# Reading a nanobody interface on Csm2

The target is the CRISPR system Cms protein Csm2 from Thermosyntropha, possibly a single domain of it: MAQTAAKSQDLIERARSIVEDMKGNDGKLAITTSQIRKFLAGVNRLENKYRIFKNDYISQHGRKPDKLPAEMEQEIRFLEVKLIYQVGRENNNYKKEKLKQFYNHLAPDIKNIGNNPEKFEEFCRLMEAITAFHKYEGGGE

The starting binder is a nanobody (VHH): QVQLQESGGGLVQAGGSLRLSCAASGSISGWYAVTWYRQAPGKQREWVATMSSSGSTAYASSVEGRFTLSRDNAKNTVYLQMNSLKPEDTAVYYCNLRKDLSDYWGQGTQVTVSS

Folding the sequences together gives this model.
Amino acid sequence: MAQTAAKSQDLIERARSIVEDMKGNDGKLAITTSQIRKFLAGVNRLENKYRIFKNDYISQHGRKPDKLPAEMEQEIRFLEVKLIYQVGRENNNYKKEKLKQFYNHLAPDIKNIGNNPEKFEEFCRLMEAITAFHKYEGGGE
Amino acid sequence: QVQLQESGGGLVQAGGSLRLSCAASGSISGWYAVTWYRQAPGKQREWVATMSSSGSTAYASSVEGRFTLSRDNAKNTVYLQMNSLKPEDTAVYYCNLRKDLSDYWGQGTQVTVSS
Repeated sequence: MAQTAAKSQDLIERARSIVEDMKGNDGKLAITTSQIRKFLAGVNRLENKYRIFKNDYISQHGRKPDKLPAEMEQEIRFLEVKLIYQVGRENNNYKKEKLKQFYNHLAPDIKNIGNNPEKFEEFCRLMEAITAFHKYEGGGE
Repeated sequence: QVQLQESGGGLVQAGGSLRLSCAASGSISGWYAVTWYRQAPGKQREWVATMSSSGSTAYASSVEGRFTLSRDNAKNTVYLQMNSLKPEDTAVYYCNLRKDLSDYWGQGTQVTVSS
């Protein structure tokens, strides 16, 4: 039995933990949206690309695709490069370590997507949750 | 270079307990996270639990309250204490270590929970 609610709860718990690791000792986020903006935009662009592909595939075949579009596997792996680039450009040692932590939380998931659409969709939902918690924590009330 | 060895798997009756170990060779200075995954036959590998070097822990909802991560830094070992085991916990359990922006994986340890 597939447990969509249980998978959503797992992704939310992972996202909460990842954002918690972004906090400094003062309880404030050390990583801002602007520091990871290109990475987030890259994820959104690939999600949109897949959505178009998926809808066209379902229209033609009556079922979800078994594989991602050609070339998307490489585009997904390039998301790691975007994060590593931001780590390398960061001169503040404290922020650099927090960016490294963020990358290390995500790297196994990115590497494990391959051409698997289900794993890519799960990754996109994780990123949506991370973005939501990050905005909540950084947006203040 | 780091090598990981999982141990502690085996056959256990439902309701029983096991403690899995993920032992790292050499120094794990600079580690970022240890994650346990599991994979049952015919299913995709699923996340079980993560312990980060920043102190955060997170557990899959299917195991929360039953499984507990702990570590022994002197032995370079992370433990997964598994209580109240159920047949659906039957899987090969894998340990992943993130260190120096790299992955290290163990070979896995079999856990079988009989009813």

The site is mostly helical and includes target Asp10 to Asp21 and Glu97 to Asn112. Numbering is sequential along each chain, without an antibody numbering scheme. None of these binders has been made or assayed, so every structure and binding effect is a prediction.

The starting design is the current lead until a variant beats it.

## Ser56Arg + Arg98Met + Leu101Phe

Problem: Is this variant predicted to bind better, worse or equally well?

Solution: Much worse. In the lead, CDR2 Ser56 hydrogen-bonds to target Asp21. In CDR3, Arg98 hydrogen-bonds to target Asn104, and Leu101 rests against target Lys100 and Tyr103. The variant has no reliable pose, so blame cannot be divided.

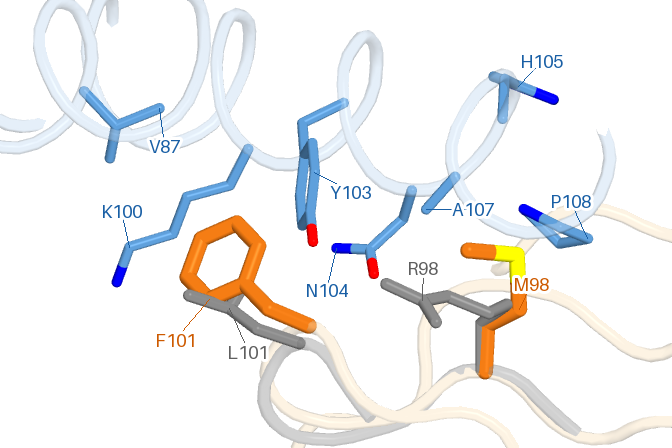
Arg98Met and Leu101Phe laid onto the lead's pose near target Lys100, Tyr103 and Asn104, with old side chains gray, new ones orange and target residues blue. Throughout, dashed lines are the polar contacts of just the one model drawn; only those that persist from model to model count as bonds in the text.

## Ser53Leu

Problem: What happens to predicted binding with Ser53Leu?

Solution: It decreases sharply. CDR2 Ser53 only grazes target Gln101, yet leucine leaves the placement uncertain. A bulky, nonpolar group may fit poorly beside this polar surface.

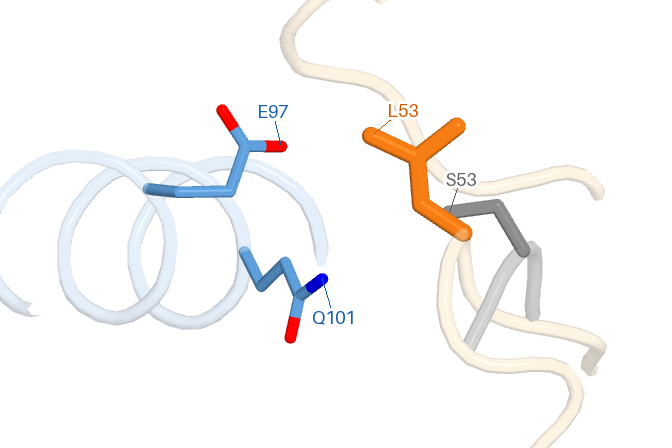
Ser53Leu with target Glu97 and Gln101.

## Ser52Thr + Ala58Asn + Asp103Glu

Problem: Are these changes expected to disrupt association?

Solution: Yes, severely. In the lead's CDR2, Ser52 hydrogen-bonds to target Asp21 and Ala58 lies against target Glu13, while CDR3 Asp103 brushes target Pro108 and Lys111. All three replacements are larger, but no dependable pose shows which matters.

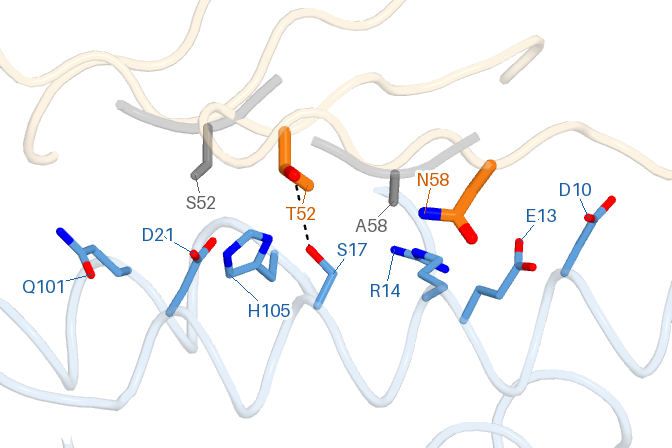
Ser52Thr and Ala58Asn with target Glu13, Ser17 and Asp21.

## Ser52Thr

Problem: Does Ser52Thr alone improve modelled binding?

Solution: No, it is a large regression. Threonine retains a hydroxyl that could bond to target Asp21, yet the complex becomes uncertain. Its added methyl may be awkward in this lead, though the contacts give no explanation.

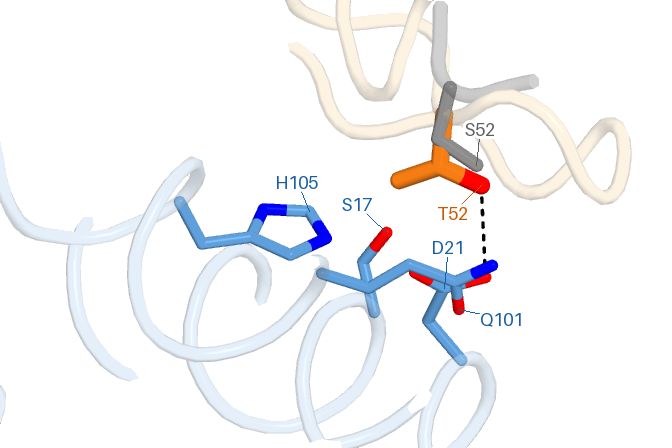
Ser52Thr with target Ser17, Asp21 and His105.

## Asp103Glu

Problem: True or false: Asp103Glu alone boosts predicted affinity.

Solution: False; it falls steeply. The change keeps the charge and adds one methylene at the edge of target Pro108 and Lys111. Such faint contacts do not explain why the pose becomes unreliable.

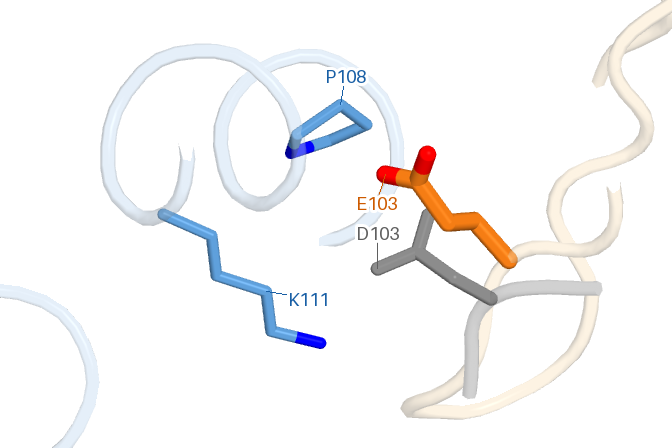
Asp103Glu with target Pro108 and Lys111.

## Ser52Phe + Ser102Phe + Asp103Glu

Problem: Should we expect better or worse binding than the current lead's?

Solution: Far worse, with no trustworthy pose. Phe52 lacks the hydroxyl that engages target Asp21, and Phe102 puts a ring where a CDR3 serine skims target Asn104. Asp103Glu is already unfavorable alone, so the rings' share is unknown.

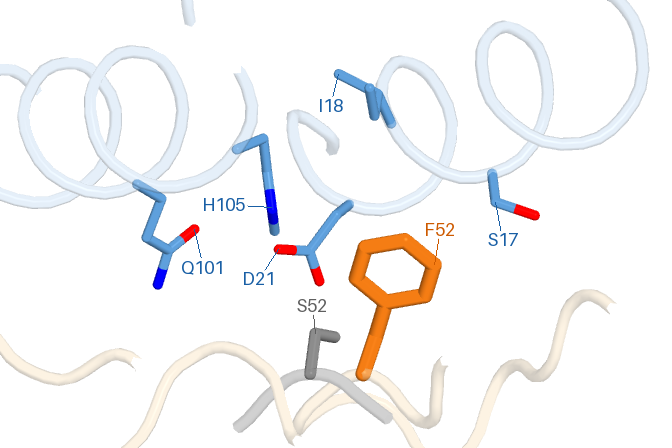
Ser52Phe with target Ser17, Ile18, Asp21 and His105.

## Ser52His

Problem: Does Ser52His give a better, worse or equivalent binder in the model?

Solution: A much worse one, with no settled placement. Histidine can donate a hydrogen bond, but its ring is probably too large to take serine's place beside target Asp21.

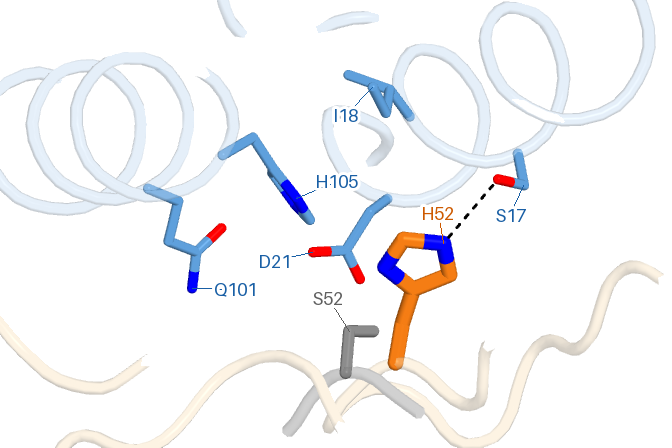
Ser52His with target Ser17, Asp21 and His105.

## Ser52Arg

Problem: If we introduce Ser52Arg, where does predicted binding go?

Solution: Far down. Arginine could in principle form a salt bridge with target Asp21, but no convincing complex emerges. Opposite charge apparently cannot compensate for a long side chain replacing a short hydroxyl.

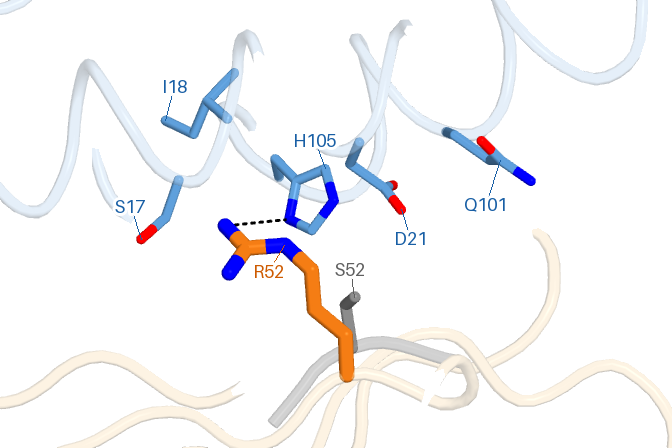
Ser52Arg with target Ser17, Asp21 and Gln101.

## Tyr32Arg + Ser54Asp + Tyr59Pro

Problem: Does this combination disrupt the modelled association?

Solution: Yes, badly. In the lead, CDR1 Tyr32 hydrogen-bonds to target Glu97 and covers target Lys100, Gln101 and Asn104. The variant removes that ring, puts an acid at CDR2 position 54 beside target Asp21, and restricts the backbone at position 59, on the fringe of target Glu13. Any of these could explain the uncertain pose.

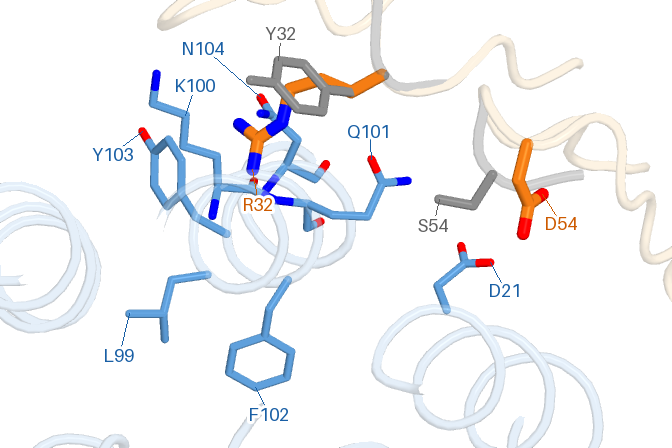
Tyr32Arg and Ser54Asp laid onto the lead's pose near target Asp21, Lys100 and Gln101.

## Ser52Asp + Arg98Ser + Asp103Trp

Problem: Is this variant a predicted improvement?

Solution: No, a major regression, without a credible pose. Asp52 may repel target Asp21, Ser98 gives up arginine's reach toward target Asn104 and Pro108, and Trp103 removes an acid near target Lys111. Their effects cannot be separated.

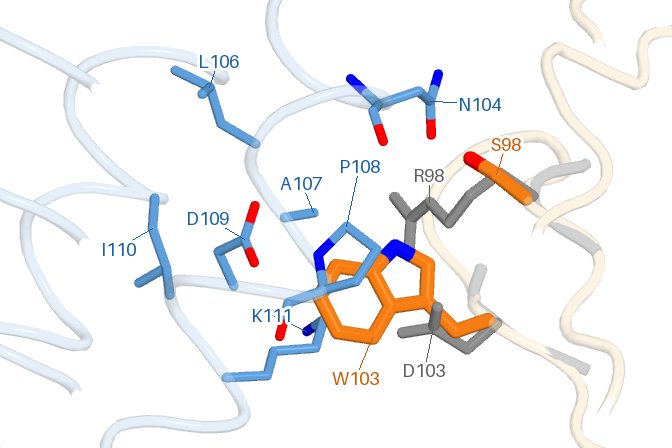
Arg98Ser and Asp103Trp laid onto the lead's pose near target Asn104, Pro108 and Lys111.

## Tyr32Asn + Ser54Leu + Asn96Lys

Problem: True or false: these changes raise computed affinity.

Solution: False; it drops greatly. Asn32 offers less surface to target Lys100 and Gln101, Leu54 sets a hydrocarbon beside target Asp21, and Lys96 adds charge where CDR3 hardly reaches target Pro108. With the placement unresolved, these remain possible causes only.

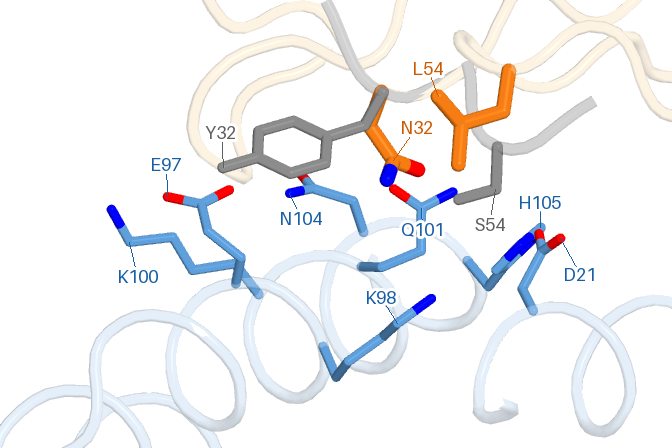
Tyr32Asn and Ser54Leu laid onto the lead's pose near target Asp21, Glu97 and Gln101.

## Ala58Ser + Arg98Ile + Leu101His

Problem: Would you expect this variant to bind better or worse than the current lead?

Solution: The prediction is far worse, with no reliable pose. Ser58 adds a hydroxyl by target Glu13, and Ile98 cannot keep arginine's side-chain bond to target Asn104. His101 is more polar than the leucine lying against target Tyr103, which may hurt, but it is not tested alone.

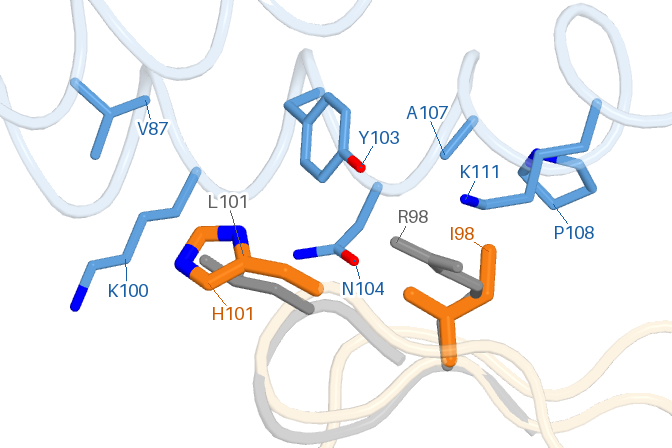
Arg98Ile and Leu101His laid onto the lead's pose near target Lys100, Tyr103 and Asn104.

## Arg98His

Problem: Is Arg98His predicted to be better, worse or equivalent?

Solution: Much worse. A short, rigid ring replaces the flexible arginine that meets target Asn104 and Pro108, and the pose becomes doubtful. The ring may fit poorly; this does not establish that arginine is required.

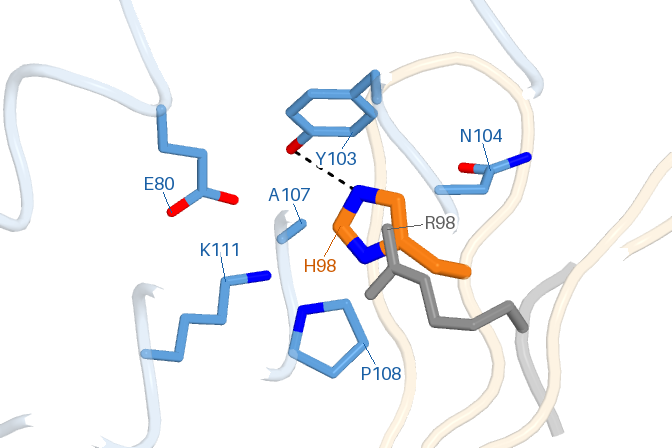
Arg98His with target Asn104, Ala107 and Pro108.

## Ala33Ile + Ser52Thr + Asp103Glu

Problem: What happens to predicted binding when these changes come together?

Solution: It increases greatly, and this variant becomes the current lead. CDR1 Ala33 has no steady contact, whereas Ile33 nestles against target Gln101, Asn104 and His105. Thr52 keeps the bond to target Asp21 and also presses against target Ser17 and His105. Glu103 remains peripheral.

CDR1 also rearranges: binder Trp31 takes over Tyr32's bond to target Glu97 and its packing on Lys100. Since Ser52Thr and Asp103Glu each do poorly alone, Ile33 plausibly supplies packing that makes them acceptable. It is never isolated, however, so the credit belongs to the combination.

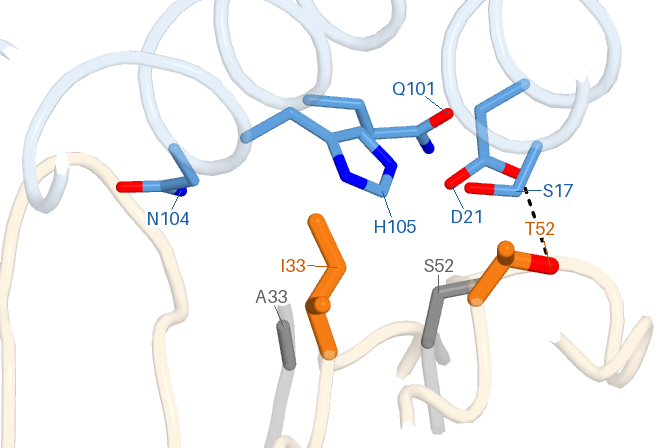
Ser52Thr and Ala33Ile with target Asp21, Gln101, Asn104 and His105.

## Thr57His

Problem: Is Thr57His expected to disrupt the new lead's association?

Solution: Yes, strongly. Either side chain at this CDR2 position only skims target Glu13 and its neighbors. Elsewhere, binder Trp31 loses target Glu97 and Lys100, and Ile33 loses target Gln101. New contacts from binder Trp31 to target His105 and binder Ser56 to target Asp21 apparently do not compensate. Thr57 stays.

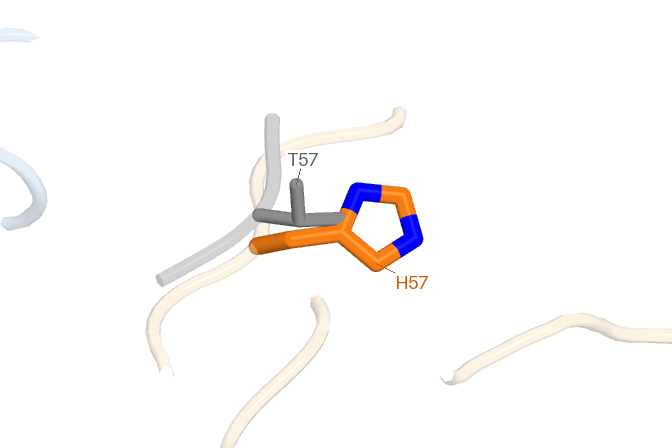
Thr57His, with no target residue close enough to be drawn.

## Arg98Gly

Problem: Does Arg98Gly represent a predicted improvement?

Solution: Yes, an improvement, and it is carried forward. Arginine's bond to the backbone of target Asn104 and its packing on Pro108 disappear, leaving glycine scarcely in contact. Meanwhile, framework Gln44 gains a hydrogen bond to target Lys119, and Arg45 meets target Asn112. Glycine may give CDR3 room or flexibility to settle. The other replacements at position 98 belong to the earlier lead, so background may matter too.

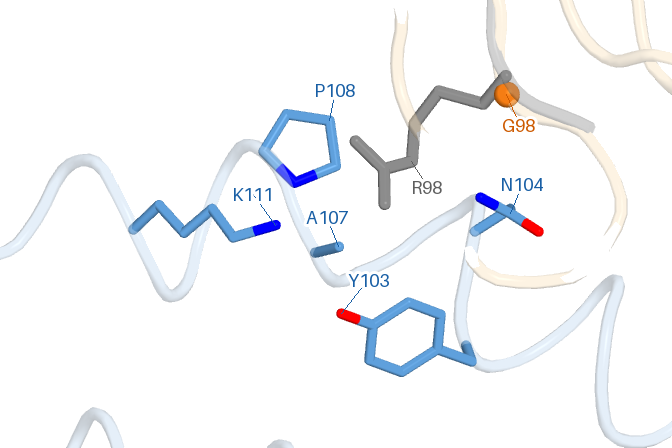
Arg98Gly with target Asn104, Ala107 and Pro108.

## What the predictions favor

The best design carries Ala33Ile + Ser52Thr + Arg98Gly + Asp103Glu, with a confidently modelled interface and far better predicted binding than the start: QVQLQESGGGLVQAGGSLRLSCAASGSISGWYIVTWYRQAPGKQREWVATMTSSGSTAYASSVEGRFTLSRDNAKNTVYLQMNSLKPEDTAVYYCNLGKDLSEYWGQGTQVTVSS

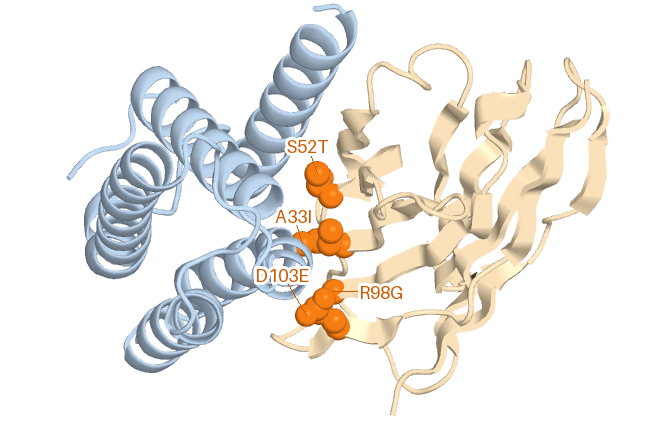
The final complex, with the target pale blue, the binder pale orange and side chains that differ from the start as orange spheres.

The predictions favor aromatic and branched nonpolar side chains against the target's Lys100 to His105 stretch. Binder Trp31 and Ile33 pack there, with Trp31 also bonding to target Glu97, while binder Leu101 lies against target Ile84, Val87 and Tyr103.

Target Asp21 suits small hydrogen-bonding partners, supplied by binder Thr52, Ser53 and the backbone of Ser54. Binder Trp47 and Ser61 hold target Asp10.

In CDR3, binder positions 100 to 102 form backbone hydrogen bonds to target Asn104, and glycine is favored over arginine at 98 in this setting. Binder Asp100 and Glu103 form salt bridges with target Lys100 and Lys111, although they also sit near the like charges of target Glu97 and Glu80.

The predictions discourage bulky side chains at binder positions 52 and 53 and histidine at 57. They also warn against judging changes out of context: Thr52 and Glu103 are each unfavorable alone, yet both belong to the best design alongside Ile33.